# Designing a minibinder against a type IA DNA topoisomerase

The target is a bacterial type IA DNA topoisomerase.

Target sequence: MEKKIIGRCPLCGGNVVKTCKGYRCENNIAEQPTCVLNINGIIGNRKMSDEEITELLEHRFILLDGFASKEGKAFPSVLELADNGAINMQSVIGKCPHCSGDIRVGTRAFNCSNYSNQQAPCNFAIWRNIGGHQLSLTEAKEICEKEITSNELEMYRDDGTIYRKRLGLSPDKLQIVKI

Starting binder sequence: SLAEALREIAERDPERFDRIKEELAEEALRRLGDPELAADIEKMRGFGGIDADNYEDLVRFLRDEGLEEVARELVQ

Structure prediction before any mutation:
């Protein structure tokens, strides 16, 4: 019987293994369990990969596309592995640097929730692909929190030439600018 | 190129550039049935920046969403 170790349990330090229904800490499988980690292999109508679970175990957060509503509509979400072992689906990643509303993950951009606020609309968005670079969750959060990325990002021209820029904000804080 | 045409229009004729965005958003709704894409196109406030790299980004976006040919027709 082969047991594939997927990663380390962030709750107890035990090995997390693949099971028929998902992923469980070895200390959850035991006859007298001492750990609660038991992750369903299907979350939000999406089959999880071993690699995605490994990342979730390591970083406690992962941004994924391809979750499905009951109507079959695809949507992105951030999964959080909480301290109690639950998997929380989240859309909010931070506060809008322009208006202090919530920034939510969308298919193509991280969007200010106030875009539909009739009294104080806000059009701020962080495109998920800029310069051919797919923004990480960390980079998007840096823009929200610090108004600039910590590192230069590798970007690509149409001819394949590589260039490097930080992402920051315009003076009115409504546009992402390459610095 | 398409990126150069879009940059020139945005700089010289911003009202025409806005009309191009509106036409692209209508195409997203009508032909592609994608209201989220239409809303995303309307939010493209920053594509008209001064950096040539931003217009390559716009073309990449349009290509990935199946709107590049419509955009080529609109800039003629």
């Amino acid at each position: 019987m082969e047991k594939k170790i997927i990663g380390r349990c962030p709750l107890c330090g035990g090995n997390v293994v693949k099971t028929c229904k998902g992923y469980r800490c070895e200390n959850n499988i035991a006859e007298q369990p001492t750990c609660v980690l038991n992750i369903n292999g299907i979350i939000g109508n999406r089959k999880m990969s071993d690699e995605e679970i490994t990342e979730l175990l390591e970083h406690r957060f992962i941004l994924l596309d391809g979750f499905a509503s009951k109507e079959g509509k695809a949507f992105p979400s951030v999964l959080e592995l909480a301290d109690n072992g639950a998997i929380n689906m989240q859309s909010v990643i931070g506060k809008c640097p322009h208006c202090s509303g919530d920034i939510r993950v969308g298919t193509r951009a991280f969007n200010c929730s106030n875009y539909s606020n009739q009294q104080a609309p806000c059009n701020f968005a962080i495109w998920r692909n800029i310069g051919g670079h797919q923004l990480s969750l960390t980079e998007a959060k840096e823009i929200c929190e610090k108004e600039i990325t910590s590192n230069e990002l590798e970007m690509y021209r149409d001819d394949g030439t590589i260039y490097r820029k930080r992402l920051g904000l315009s003076p009115d804080k409504l546009q992402i600018v390459k610095i | 190129s398409l990126a150069e045409a879009l940059r020139e229009i945005a700089e010289r004729d911003p009202e025409r550039f806005d009309r191009i965005k509106e036409e692209l958003a209508e195409e997203a709704l009508r032909r592609l049935g994608d209201p989220e894409l239409a809303a995303d196109i309307e939010k493209m406030r920053g594509f008209g920046g001064i950096d040539a790299d931003n217009y390559e980004d716009l073309v990449r976006f349009l290509r990935d969403e199946g709107l590049e040919e419509v955009a080529r027709e609109l800039v003629q």

All structures here are computed, as is every verdict on whether binding rises, falls or holds; nothing is measured.

1. The binder's E42, in helix 3, and F47, in the following loop, make no steady contact with the target. If the binder carried E42→M + F47→Q, would binding get stronger? Yes, it is predicted to, and this mutant becomes the best design so far. M42 grazes the target's Y115, while Q47 and the binder's R45 both engage the target's Q175. Anchoring the loop may help, though neither replacement is tested alone.

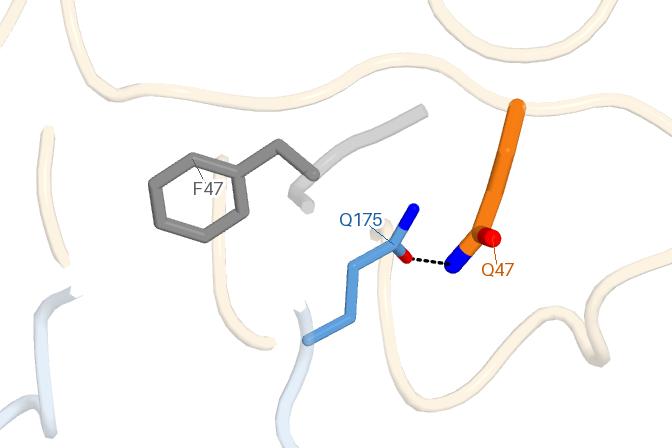
F47→Q near the target's Q175, with the old binder laid onto the new pose; old side chains are gray, new ones orange and target residues blue. Only one of the repeated predictions is pictured each time, with dashes for its possible hydrogen bonds; the text follows the consensus of the predictions, so the two can differ.

2. The binder's E36, in helix 3, hydrogen-bonds to the target's T107, Q47 bonds to its Q175, and F61, in helix 4, rests against its R108 and W127. Would E36→H + Q47→T + F61→Q bind less well than the best design so far? Yes, far less well in the prediction. H36 moves to the target's N111 and Y115, T47 loses contact, and Q61 keeps only W127. Giving up both polar anchors and an aromatic surface probably explains the drop.

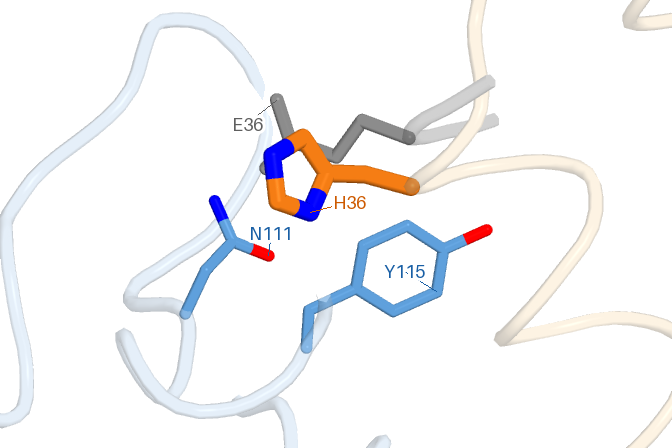
E36→H with the target's N111 and Y115, the old binder laid onto the new pose.

3. The binder's K43, in helix 3, bonds to the target's N111 and lies against Y115 and W127; E65, in helix 4, forms a salt bridge with the target's R108. Does K43→G + E65→W make the binder less effective? Yes, predicted binding falls. G43 only brushes the target's N123 and A125, and W65 meets R108 without a charge to pair with it. Glycine likely costs both side-chain reach and helix stability.

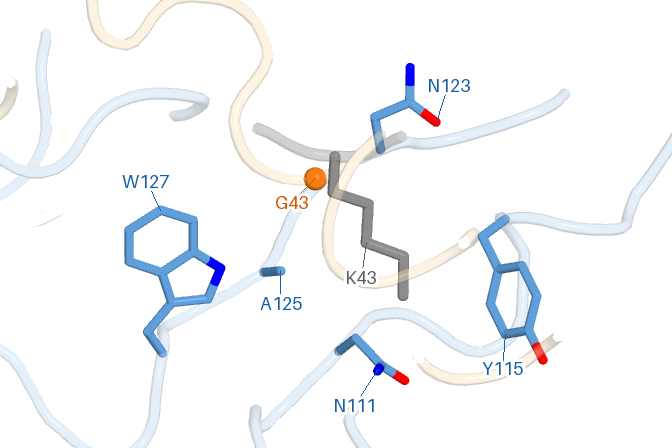
K43→G amid the target's N111, Y115, N123, A125 and W127.

4. Besides the binder's E36 on the target's T107 and E65 on its R108, consider R60 in helix 4, which bonds to the target's Y156 backbone and pairs with D158. True or false: E36→K + R60→V + E65→V binds about as well as the best design so far? False; it is predicted to be far worse. No reliable binding pose emerges, so new contacts cannot be described. Losing these polar links and bringing lysine near the target's R108 are plausible causes.

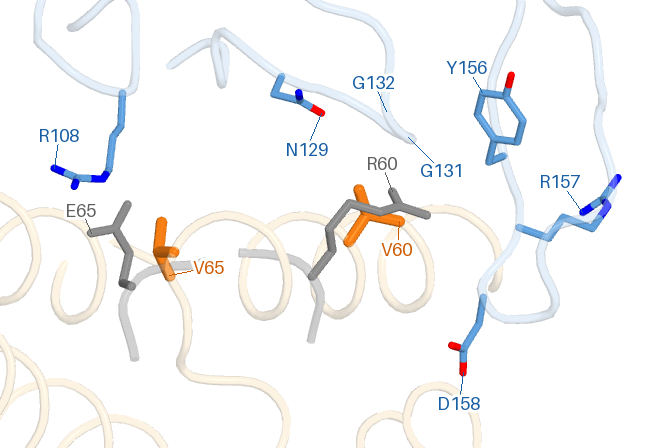
R60→V and E65→V with the target's R108, Y156, D158 and nearby residues.

5. The binder's E36 bonds to both backbone and side chain of the target's T107, and Q47 bonds to its Q175. Would E36→D + Q47→E outcompete the best design so far? No, the prediction has it losing by a wide margin. D36 leaves T107 for a salt bridge with the target's K73, and E47 scarcely reaches Q175. Aspartate keeps the charge but is a carbon shorter, so reach may matter at 36, though E47 could share the blame.

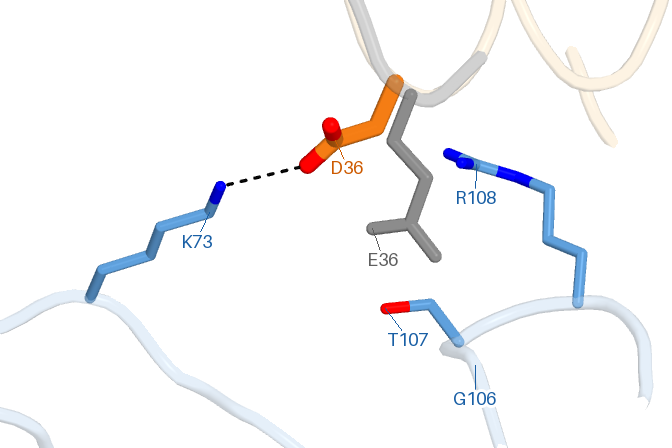
E36→D with the target's K73, G106, T107 and R108.

6. The binder's R60 and E65 form salt bridges with the target's D158 and R108, respectively. Does R60→E + E65→A raise binding? It doesn't; predicted binding drops sharply. E60 finds the target's G132 backbone, A65 has no steady partner, and the binder's D40 stops packing against the target's R108 and W127. Both bridges are gone, and an acid at 60 probably suits the neighbourhood of D158 poorly.

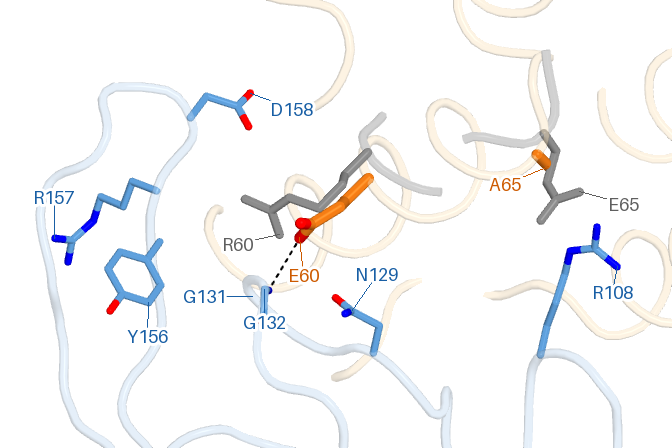
R60→E and E65→A with the target's R108, G132, D158 and nearby residues.

7. The binder's K43 touches the target's N111, Y115 and W127, its loop residue R45 holds the target's N123, L174 and Q175, and its E65 pairs with the target's R108. Would K43→R + R45→K + E65→N strengthen binding? Yes, the prediction improves, and all three replacements are carried forward. R43 lies against N111 and Y115, K45 keeps the N123 backbone and Q175, and N65 hydrogen-bonds to R108. The binder's L58 also settles against W127. A neutral polar partner apparently suffices at 65, but with contacts both lost and gained, the source of the improvement is unclear.

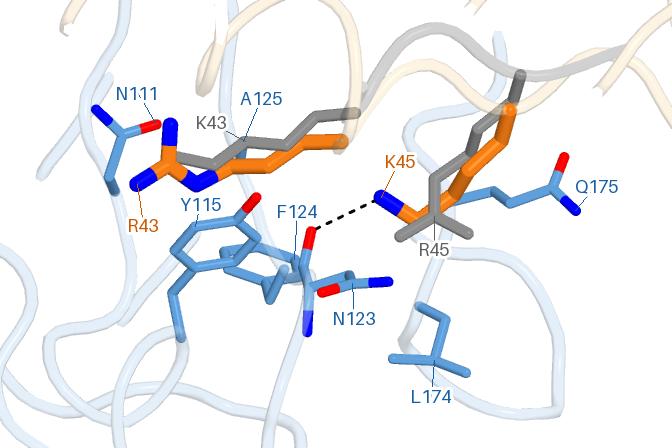
K43→R and R45→K with the target's N111, Y115, N123, Q175 and nearby residues.

8. The binder's D40, in helix 3, forms a salt bridge with the target's R108, and L58, in helix 4, rests on the target's W127. Would D40→Q + L58→F bind less well than the best design so far? Yes, it is predicted to be weaker. Q40 bonds to the target's N111 instead, and F58, though larger, hardly meets W127. The binder's E36 turns to R108 and loses its bonds to the target's T107. This suggests that an acid at 40 satisfies R108 and leaves E36 free for T107.

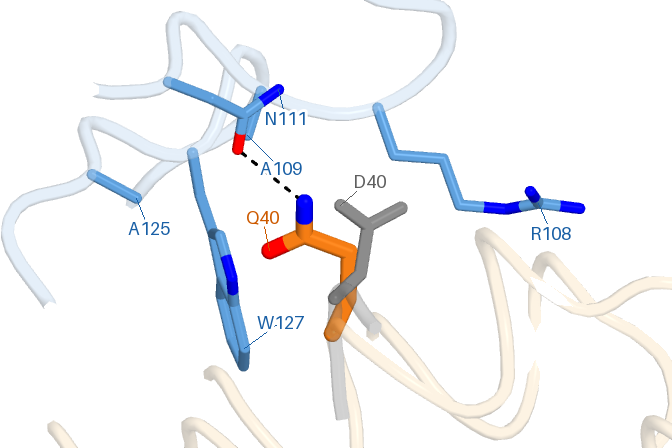
D40→Q with the target's R108, A109, N111, A125 and W127.

9. The binder's I50, in the loop, just brushes the target's Q175, and N54, in helix 4, just brushes its K178. Does I50→L + N54→D make the binder less effective? No, it is predicted to be more effective, and this is now the best design so far. L50 remains marginal, but D54 forms a salt bridge with K178. An acid of almost the same shape as asparagine, facing a lysine, is the likelier explanation, although the replacements are not separated.

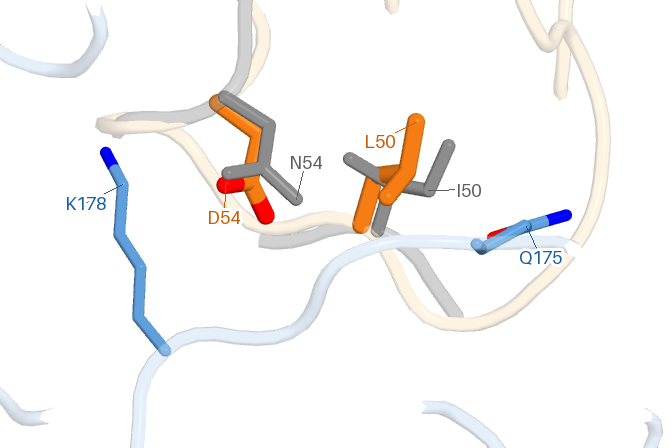
I50→L and N54→D with the target's Q175 and K178.

10. The binder's L37, in helix 3, lies against the target's R108. In helix 4, D54 pairs with the target's K178, and E56 meets its R157 and D158, bonding to the latter's backbone despite their like charges. True or false: L37→V + D54→N + E56→D leaves binding about equal? False; modelled binding is much worse. V37 still touches R108, but N54 and D56 barely reach their partners, and the binder's D40 loses its bridge to R108. Shorter side chains and a lost charge probably loosen both helices' hold.

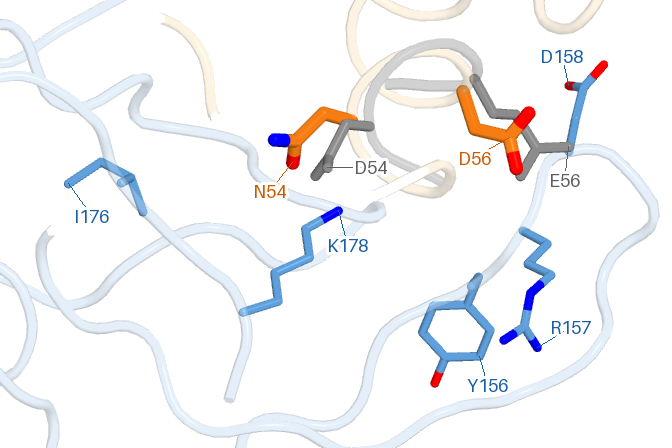
E56→D and D54→N with the target's R157, D158, K178 and nearby residues.

11. The binder's E36 holds the target's T107, R43 lies against its N111 and Y115, and Q47 now only grazes its Q175. Would E36→S + R43→Q + Q47→F outcompete the best design so far? No, it is expected to lose heavily. S36 bonds to the target's R108 instead, Q43 keeps only Y115, and F47 meets the target's W127. That aromatic contact seems unable to make up for losing T107 and N111.

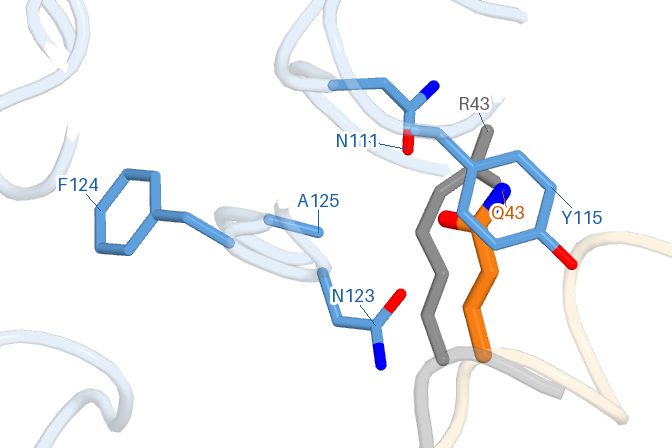
R43→Q with the target's N111, Y115, N123, F124 and A125.

12. The binder's L37 touches the target's R108, and F61 touches both R108 and W127; D57, in helix 4, bonds to the target's G131 backbone and pairs with K178. Does L37→W + D57→W + F61→I raise binding? It doesn't; the prediction is far worse and offers no trustworthy pose. The tryptophans may crowd the interface while removing D57's polar links, but without a pose this remains a guess.

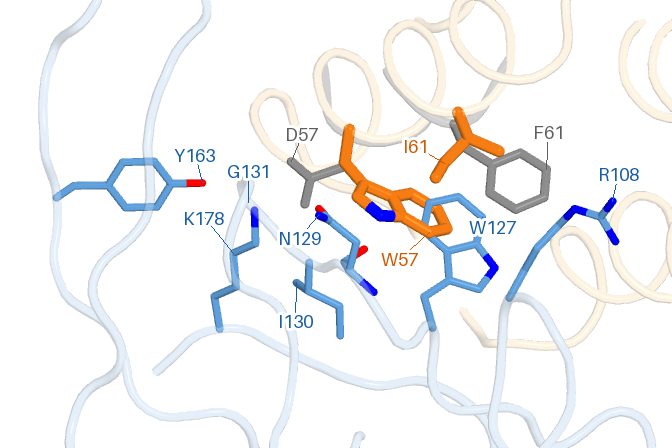
D57→W and F61→I with the target's R108, W127, G131, K178 and nearby residues, the mutant laid onto the earlier design's pose.

13. In the binder's helix 4, D53 pairs with the target's R157 and touches Y163, D54 pairs with its K178, and L58 rests on its W127. With D53→E + D54→K + L58→K, would binding get stronger? No, it is predicted to weaken greatly. E53 keeps only Y163, K54 barely meets K178, and K58 still lies against W127. Both salt bridges vanish, and the added lysines likely clash with the positive charge of this patch.

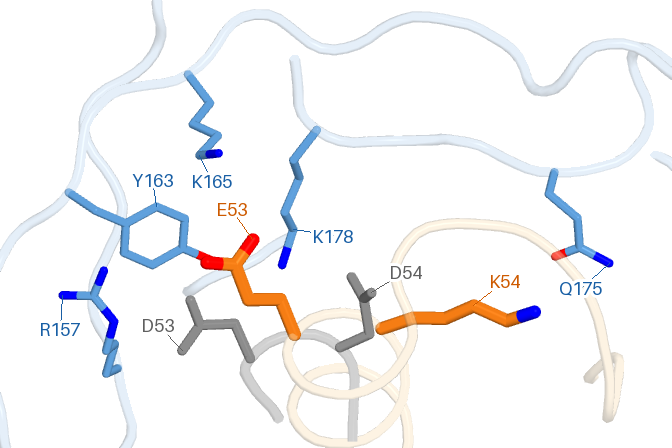
D53→E and D54→K with the target's R157, Y163, K165, Q175 and K178.

14. The binder's K21, in helix 2, and G49, in the loop, have no steady target contact, while G48 grazes the target's Q175. Would K21→M + G48→A + G49→L bind less well than the best design so far? No, about as well by prediction, and the replacements are not kept. M21 and L49 find no partner, and the backbone of A48 bonds to Q175. Small gains and losses elsewhere may cancel out.

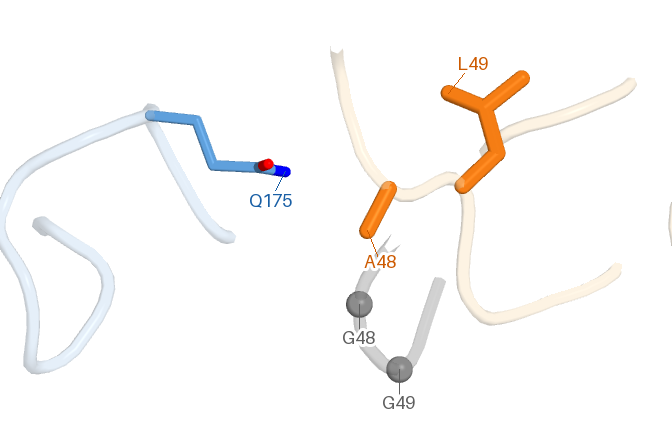
G48→A and G49→L near the target's Q175.

15. The binder's R43 lies against the target's N111 and Y115, F61 against its R108 and W127, and R63, in helix 4, pairs with its D158. Does R43→K + F61→L + R63→E make the binder less effective? Yes, much less in the prediction. K43 and L61 keep their partners, but E63 has none. Reversing the charge facing D158 is the leading suspect, though losing the ring at 61 may contribute.

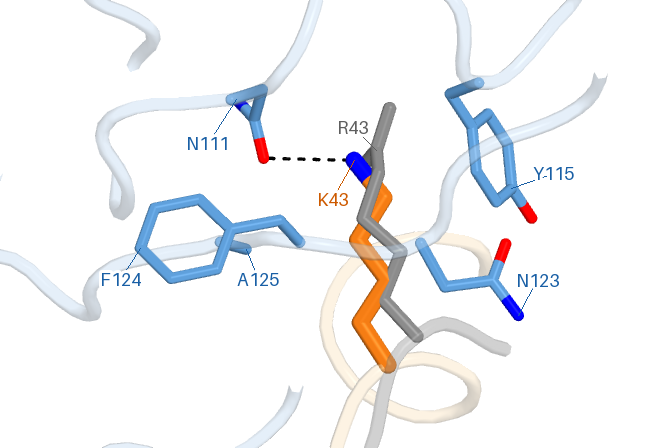
R43→K with the target's N111, Y115, N123, F124 and A125.

The best design overall is mutant 9, which carries E42→M + K43→R + R45→K + F47→Q + I50→L + N54→D + E65→N. It is predicted to bind far better than the start, with a confidently modelled interface.

Final binder sequence: SLAEALREIAERDPERFDRIKEELAEEALRRLGDPELAADIMRMKGQGGLDADDYEDLVRFLRDNGLEEVARELVQ

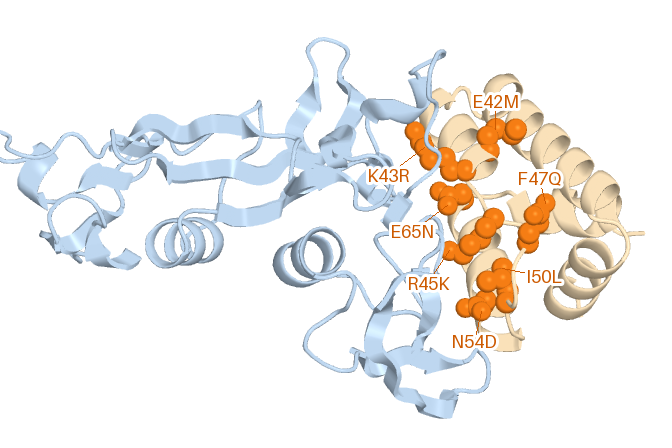
The final complex, with the target pale blue, the binder pale orange and side chains that differ from the start as orange spheres.

What does this target want from a binder? Since every mutant combines replacements, each preference is an inference. Around the target's R108, the predictions favor acids at binder positions 34 and 40, leucine at 37 and a hydrogen-bonding side chain such as asparagine at 65. They favor glutamate at 36, long enough to hold the target's T107, and a long basic residue at 43 against its N111 and Y115. The target's W127 is covered by the binder's hydrophobic M44, L58 and F61.

Along helix 4, the predictions favor matched charges: aspartate at 53 for the target's R157, aspartates at 54 and 57 for its K178, and arginines at 60 and 63 for its D158, with glutamate at 56 reaching that residue's backbone. They weigh against reversing these charges, changing an acid's length at 36, 53 or 56, placing glycine at 43, or adding bulky aromatics at 37, 57, 58 or 65.